Student: The target is the flagellar protein FliJ from Priestia: MTEKQKTRLEELMKQVVIERRSLSKKELKELHSLLAMEIAELEAQKKEANSDRFSLVVDIGFYKGMQKKVVKLQERKPLGQQLEDQIAFMEKAIQQMETESTQLKEKREQEQFYKQYEEKYNRDIDNVF

The starting antibody Fv, numbered sequentially along each chain, is: VH: QVQLVQSGAEVKKPGSSVKVSCKASGYYDFPSQLHWVRQAPGQGLEWMGWIIIFNGNTQYNEKFKGRVTITADKSTSTAYMELSSLRSEDTAVYYCARGRAGFEYWGQGTTVTVSS VL: DIQMTQSPSSLSASVGDRVTITCKASQNINKALAWYQQKPGKAPKSLISSASKLQSGVPSRFSGSGSGTDFTLTISSLQPEDFATYFCQQDLTPPPTFGQGTKVEIK

Structure prediction before any mutation:
């Protein structure tokens, strides 16, 4: 991603997360594209290290959660109850990812760390939407 | 372009508290894992804990759990580290830092001196 | 906690020398290792992430290698501005931990 694209991603994220502004369809498409590029960069860093570094897992989980939310908003569903349902879906999806990450015997500490973080992460998305 | 700007130096008495601020700006404001790392004079680096500015979620090094409190104000992208029950061995430079693969960005440091 | 041990604690070298600093982790950290340079009175500067990835703006004379428990930082041709203390750090498992540092002095 270019510096301009990274700055634009931050601007859109502040508008959604901090300012709670409803984004237009054009802005939602832009945000989805920028999130996809950031996720790809982070996944490449994770693969380069051949490890699930805790700081990368945190950032990847956050951006993937936001991207899923953007997709749901793009489907033109009513905002009220659908936003609440989308938050509940994200919580279940993250919980399922923790369960299906089944290197249980080798990675117990990492699984407990990621699960604690993802639970806290989902709570904050609820507070934004 | 990521910038971390910390509050100024502090001189404190034993038993008191200090609260250091770190204002984050630039591209990596989200999800903004902000770490606190200290360095006593002539010593190595010691991780104290982290916060996610967006949600206020924290994790502490057990060495400091009970004495350190890390908070954030997401509207100003500012994190705070408060260390209580100060002792002379808490004399150090306190840094905020962030990054995905190690700490790519560091604040300028805040010197905290604990003396009678 | 994962302990990081650096070797040597200090060294003296001449401009143009090849300098090698090692870092050993107490358990397998894959490639989750970073290197920092710190000059007196300054914050640390990130040099290398993921054991071998050179950070933007860092001179190509710096390189890193290793995986698992044994890691190396190499300065291929030491320059006067490379006088500093160097730290390694693991970031695989919290708490992230640092080596004790290696002070590089220029003769």

Tutor: All structures and effects on binding here are computed predictions, plausible perhaps, but not measured.

Student: The first step is N to T at VL position 30. Is it expected to bind less well than the starting design?

Tutor: No, comparable binding is predicted, so the start remains the current lead. VL N30, in CDR-L1, rests against target S51. The threonine variant cannot be placed reliably, so its contacts are unknown.

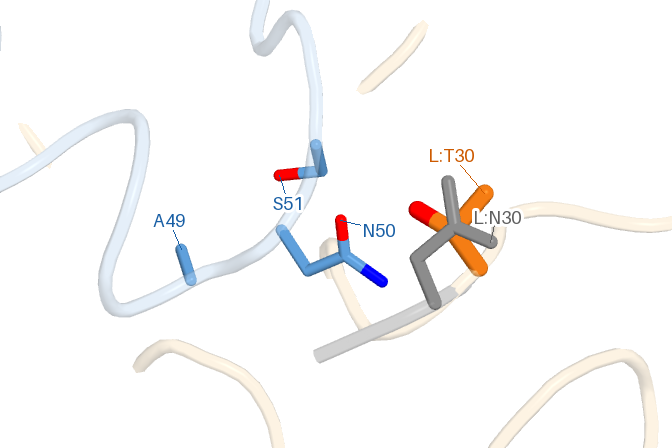
N to T at VL position 30 beside target A49, N50 and S51, with the old side chain gray, the new one orange and target residues blue. Dashes in these pictures mark polar contacts in a single prediction; the text counts only contacts that most of the models share.

Student: Does N to S at VH position 57 make the association less stable?

Tutor: No, predicted stability is about the same, and the mutation is not kept. VH N57, in CDR-H2, has no persistent target contact to lose, and the serine variant's placement is uncertain.

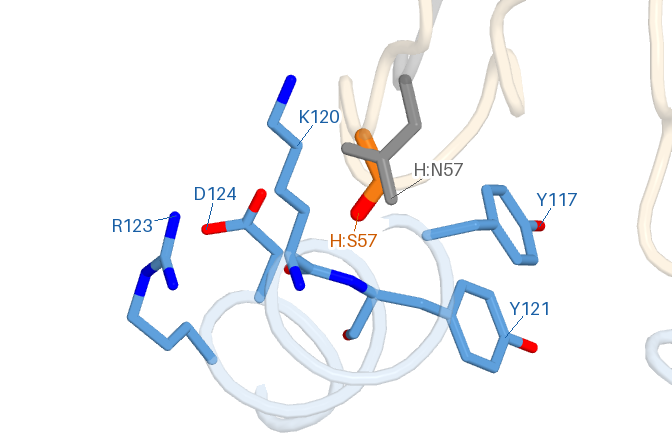
N to S at VH position 57, with target Y117, K120, Y121, R123 and D124.

Student: Tell me whether predicted affinity rises or falls with D to N at VH position 29, S to G at 32 and N to I at 57.

Tutor: Predicted affinity rises, and this becomes the current lead. In CDR-H1, VH D29 presses a negative charge against target E10, whereas neutral N29 only grazes it. VH positions 32 and 57 make no lasting contact before or after. Elsewhere, VH I52 meets target V58, VL D91 gains a salt bridge to target R53, and target S55 trades a hydrogen bond with the VH R100 backbone for one with VH Q33. Relief of repulsion is a plausible reason, but no single mutation can take the credit.

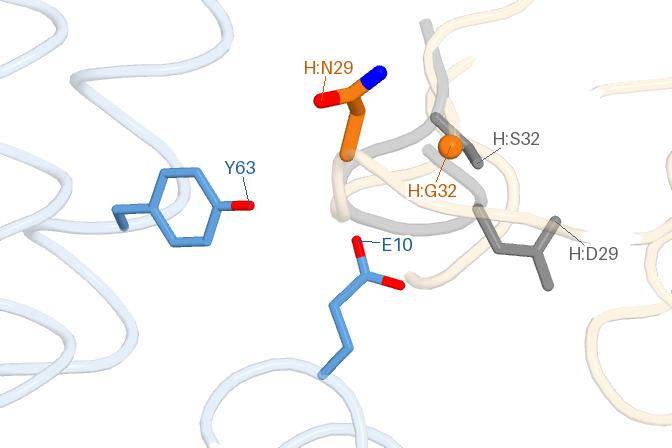
D to N at VH position 29 and S to G at 32, with target E10 and Y63 and the old binder overlaid on the new pose.

Student: What is the expected affinity change for P to T at VL position 95?

Tutor: An increase is expected, and the mutation is carried forward. Neither residue at this CDR-L3 position steadily touches the target, but the binder shifts. The VH R100 backbone regains its bond to target S55 as VH Q33 loses its own, while VH H35 leaves target F54 and VH W50 leaves target V58. Removing a rigid proline may let the loop settle differently, though the contacts do not explain the gain.

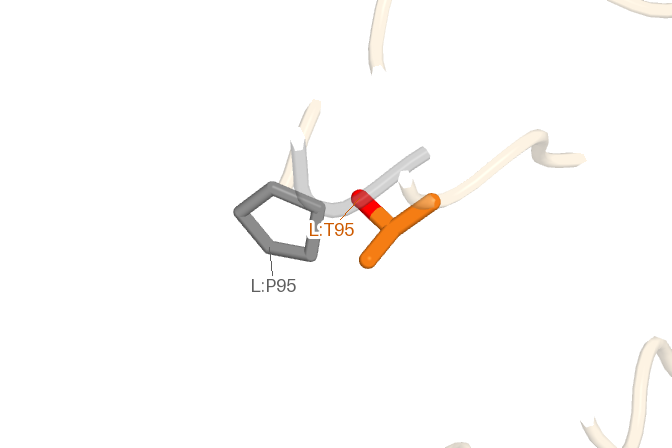
P to T at VL position 95, with no target residue near enough to show.

Student: Is G to K at VH position 99 expected to weaken binding relative to the current lead?

Tutor: Yes, much weaker binding is predicted, so glycine stays. This CDR-H3 glycine only brushes target S55, and lysine hydrogen-bonds to it. However, the binder moves, and although VH P31 gains contact with target Y63, VH N29 loses the packing and hydrogen bonds it now has with target E10. There may be too little room for a long side chain.

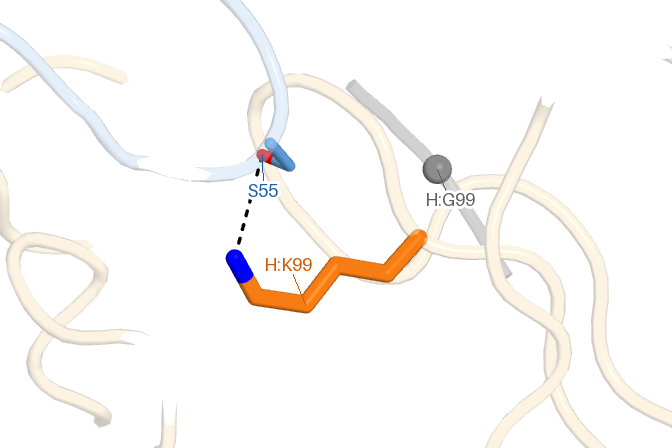
G to K at VH position 99, with target S55 and the old binder overlaid on the new pose.

Student: Does T to L at VL position 93 make the association less stable?

Tutor: No, the modelled association becomes more stable, and leucine joins the current lead. Both residues merely skim target F54 from CDR-L3. Elsewhere, VH K74 is no longer near the like-charged target R20, and VH R100 loses contact with target L56. Nothing local accounts for the improvement.

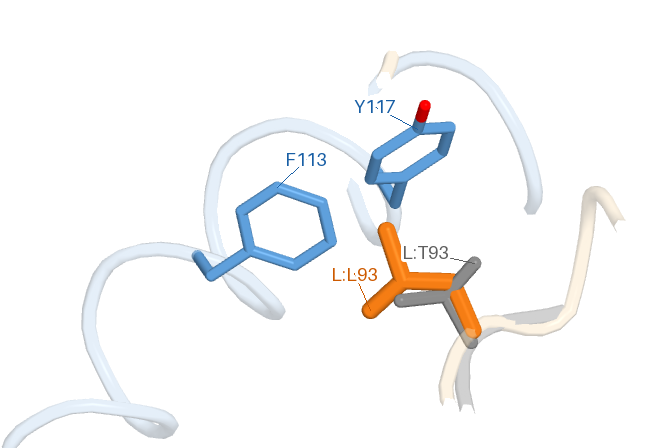
T to L at VL position 93, with target F113 and Y117 and the old binder overlaid on the new pose.

Student: Tell me whether the variant with Y to I at VH position 28 is expected to gain or lose affinity.

Tutor: It is predicted to lose a great deal, and is dropped. VH Y28 lies against target K6 and hydrogen-bonds to it, while its backbone bonds to target E10. Isoleucine, shorter and lacking a hydroxyl, hardly reaches E10. Neighbouring VH Y27 also lets go of target E3 and E10, suggesting that Y28 helps position this stretch of CDR-H1.

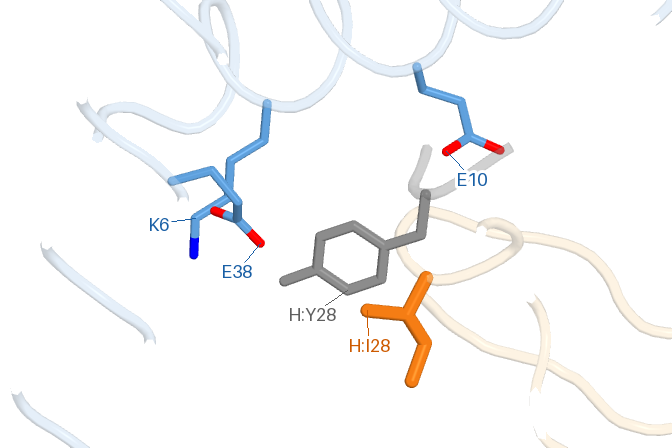
Y to I at VH position 28, with target K6, E10 and E38.

Student: What affinity change is expected for P to K at VH position 31?

Tutor: A large predicted decrease, so proline stays. VH P31 nestles against target D59 and F62. Lysine keeps the F62 contact, forms salt bridges with target E10 and E38, and hydrogen-bonds to target Y63. Yet the binder shifts, VH Y27 leaves target E3, and VH Y28 loses its bond to target K6. The loop shape that proline supports may matter more than added charge pairs.

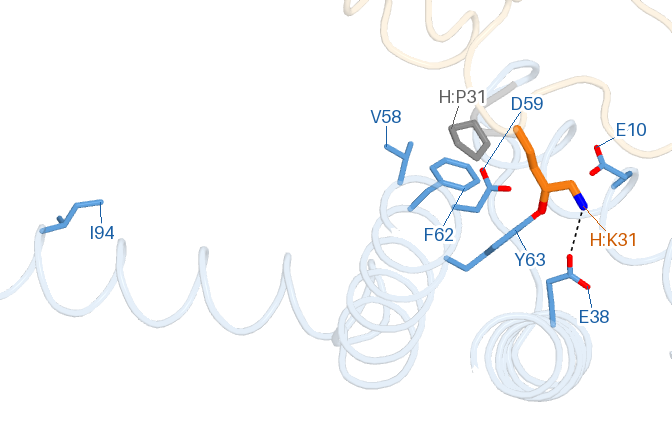
P to K at VH position 31, with target E10, E38, D59, F62 and Y63.

Student: Is weaker binding expected from G to K at VH position 26, F to R at VH position 54 and L to W at VL position 92?

Tutor: Yes, far weaker binding is predicted, and none is kept. VH K26 lacks glycine's faint contact with target E10. In CDR-H2, VH F54 covers the hydrophobic target residues V17 and F62, while charged arginine retains only F62. VL L92 has a backbone-to-backbone hydrogen bond with target F54, whereas tryptophan just grazes target S51 and D52. Any of these losses could contribute.

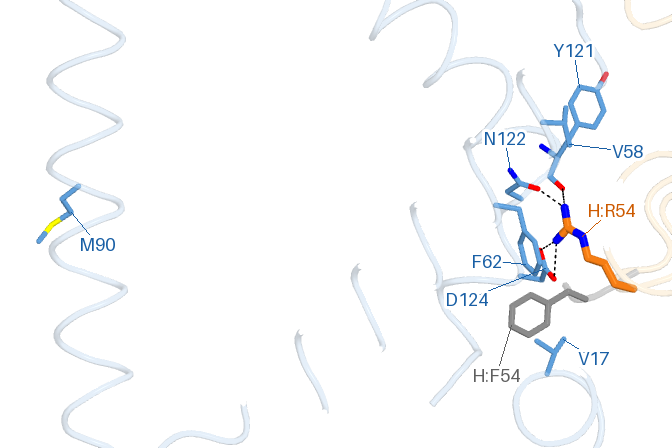
F to R at VH position 54, with target residues including V17, V58 and F62.

Student: Is the association less stable with G to L at VH position 26, Y to T at VH position 28 and P to D at VL position 94?

Tutor: Yes, it is computed to be much less stable, so the current lead stands. VH L26 lightly touches target K14 as well as E10. VH T28 loses the tyrosine's contacts, and VH Y27 slips off target E3 and K6. VL D94 still meets target F54, but puts a charge against that ring. The damage in CDR-H1 resembles that from isoleucine at VH position 28, though this step cannot separate the causes.

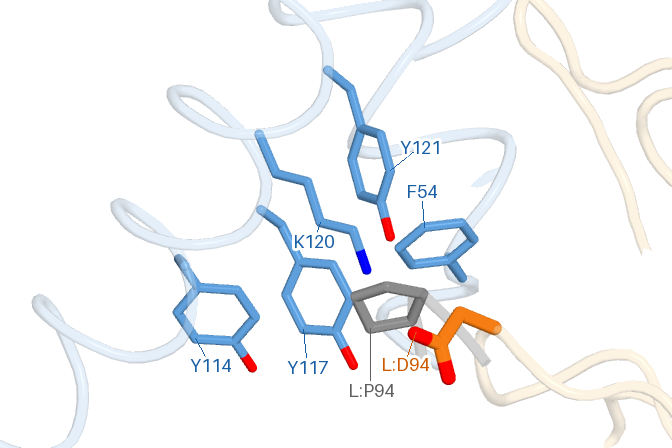
P to D at VL position 94, with target F54, Y114, Y117, K120 and Y121.

Student: Tell me whether L to I at VL position 92 raises or lowers predicted affinity.

Tutor: Neither; predicted affinity is essentially unchanged, and leucine stays. The backbone bond with target F54 gives way to packing against target S51, so that bond appears replaceable.

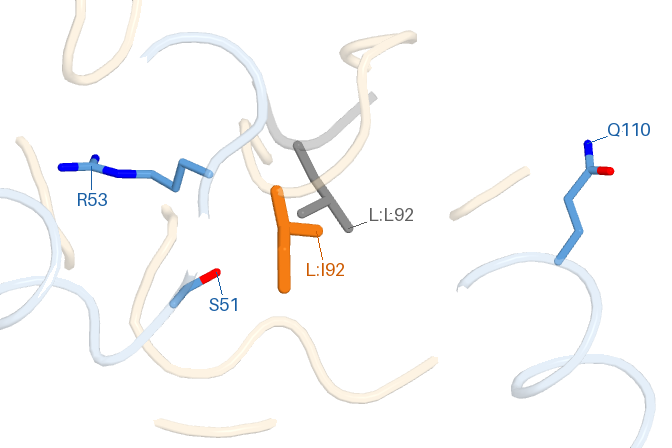
L to I at VL position 92, with target S51, R53 and Q110.

Student: What is the expected affinity change for R to L at VH position 100?

Tutor: A steep decrease is expected, so arginine is retained. From CDR-H3, VH R100 forms salt bridges with target E38 and D59, leans on target L42, and hydrogen-bonds to target Y63 and, through its backbone, target S55. Leucine simply rests against S55 and D59. Leaving those acids without their positive partner is probably the main cost.

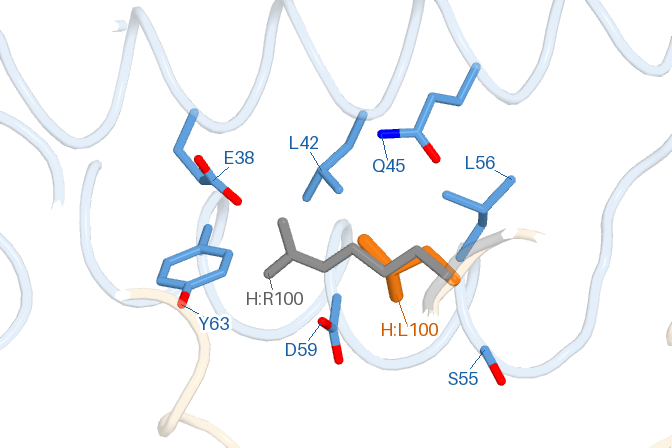
R to L at VH position 100, with target E38, L42, S55, D59 and Y63.

Student: Is poorer binding expected with Y to D at VH position 27, P to E at 31 and R to G at 100?

Tutor: Yes, far poorer binding is predicted, and the variant is set aside. It has no dependable placement, so its contacts are unknown. It removes the tyrosine lying along target E3, K6 and E10, the proline against target D59 and F62, and the arginine's salt bridges. The added acids might also repel this acidic surface.

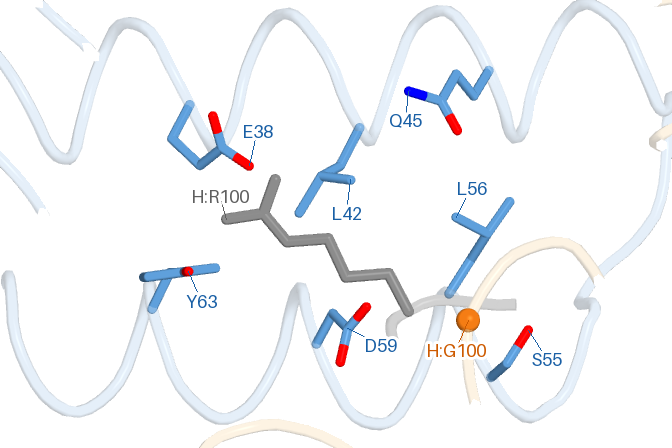
R to G at VH position 100, with target E38, L42, S55, D59 and Y63.

Student: Do F to M at VH position 30, W to I at VH position 50 and D to T at VL position 91 destabilize the association?

Tutor: Yes, predicted stability falls sharply, and none is adopted. In the current lead, VH F30 sits among target E10, M13, K14, V17, I18 and F62, VH W50 meets target F54, and VL D91 pairs with target R53. The variant's position is too uncertain to interpret. Losing aromatic bulk, the charge pair, or both could be responsible.

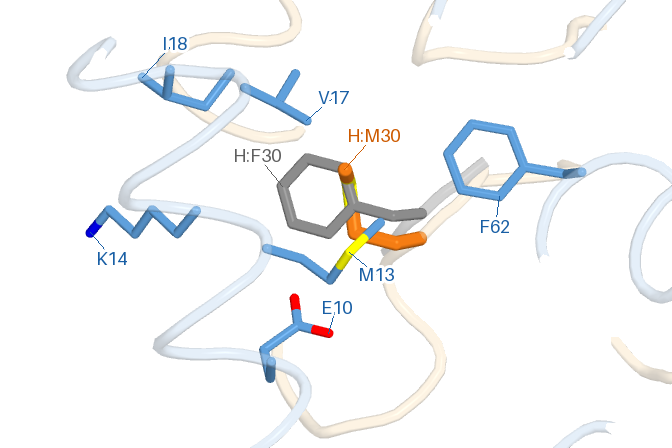
F to M at VH position 30, overlaid on the earlier design's pose, with target E10, M13, K14, V17, I18 and F62.

Student: Tell me whether the variant with Y to R at VH position 27 is expected to gain or lose affinity.

Tutor: Neither; modelled affinity is about the same, and tyrosine stays. Arginine still lies along target K6 and E10, and replaces the hydrogen bond to target E3 with a salt bridge. That gain may be offset by its nearness to positive K6, which also loses its bond with VH Y28.

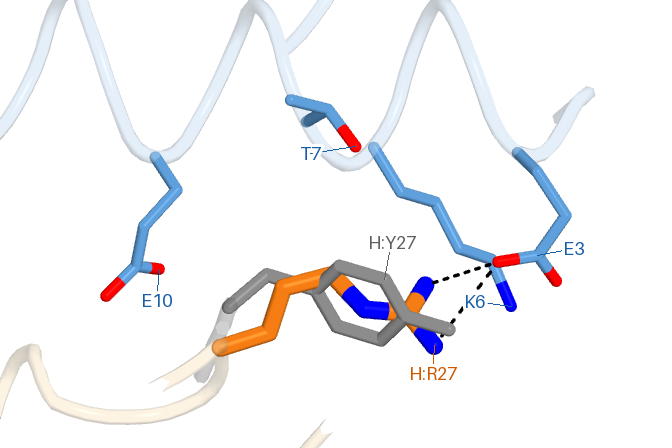
Y to R at VH position 27, with target E3, K6, T7 and E10.

Student: Which design comes out best overall?

Tutor: The current lead, carrying VH N29, G32 and I57 with VL L93 and T95: VH: QVQLVQSGAEVKKPGSSVKVSCKASGYYNFPGQLHWVRQAPGQGLEWMGWIIIFNGITQYNEKFKGRVTITADKSTSTAYMELSSLRSEDTAVYYCARGRAGFEYWGQGTTVTVSS VL: DIQMTQSPSSLSASVGDRVTITCKASQNINKALAWYQQKPGKAPKSLISSASKLQSGVPSRFSGSGSGTDFTLTISSLQPEDFATYFCQQDLLPTPTFGQGTKVEIK

It is predicted to bind far better than the start, with moderate confidence in the interface.

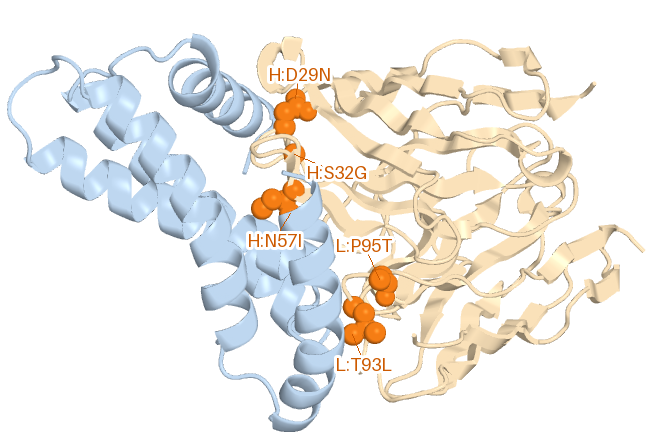
The final complex, with the target pale blue, the binder pale orange and side chains that differ from the start as orange spheres.

Student: What does this target want from a binder?

Tutor: The predictions favor arginine at VH position 100 to pair with target E38 and D59, tyrosine at VH 28 against target K6, proline at VH 31 and glycine at VH 99. Single mutations support each of these.

With less direct evidence, they favor a neutral residue at VH 29 beside target E10, aromatics at VH 30 and 54 over the hydrophobic patch around target V17 and F62, VH W50 and VL P94 against target F54, and an acid at VL 91 for target R53. They also prefer VL L93 and T95, for unclear reasons, while VH 27 and 57 and VL 30 and 92 tolerate some change.

They argue against placing acids near the target's acids, stripping aromatics from the interface, and introducing lysine at VH 31 or 99, where new polar contacts come with a looser modelled hold of CDR-H1 on the target's N-terminal helix.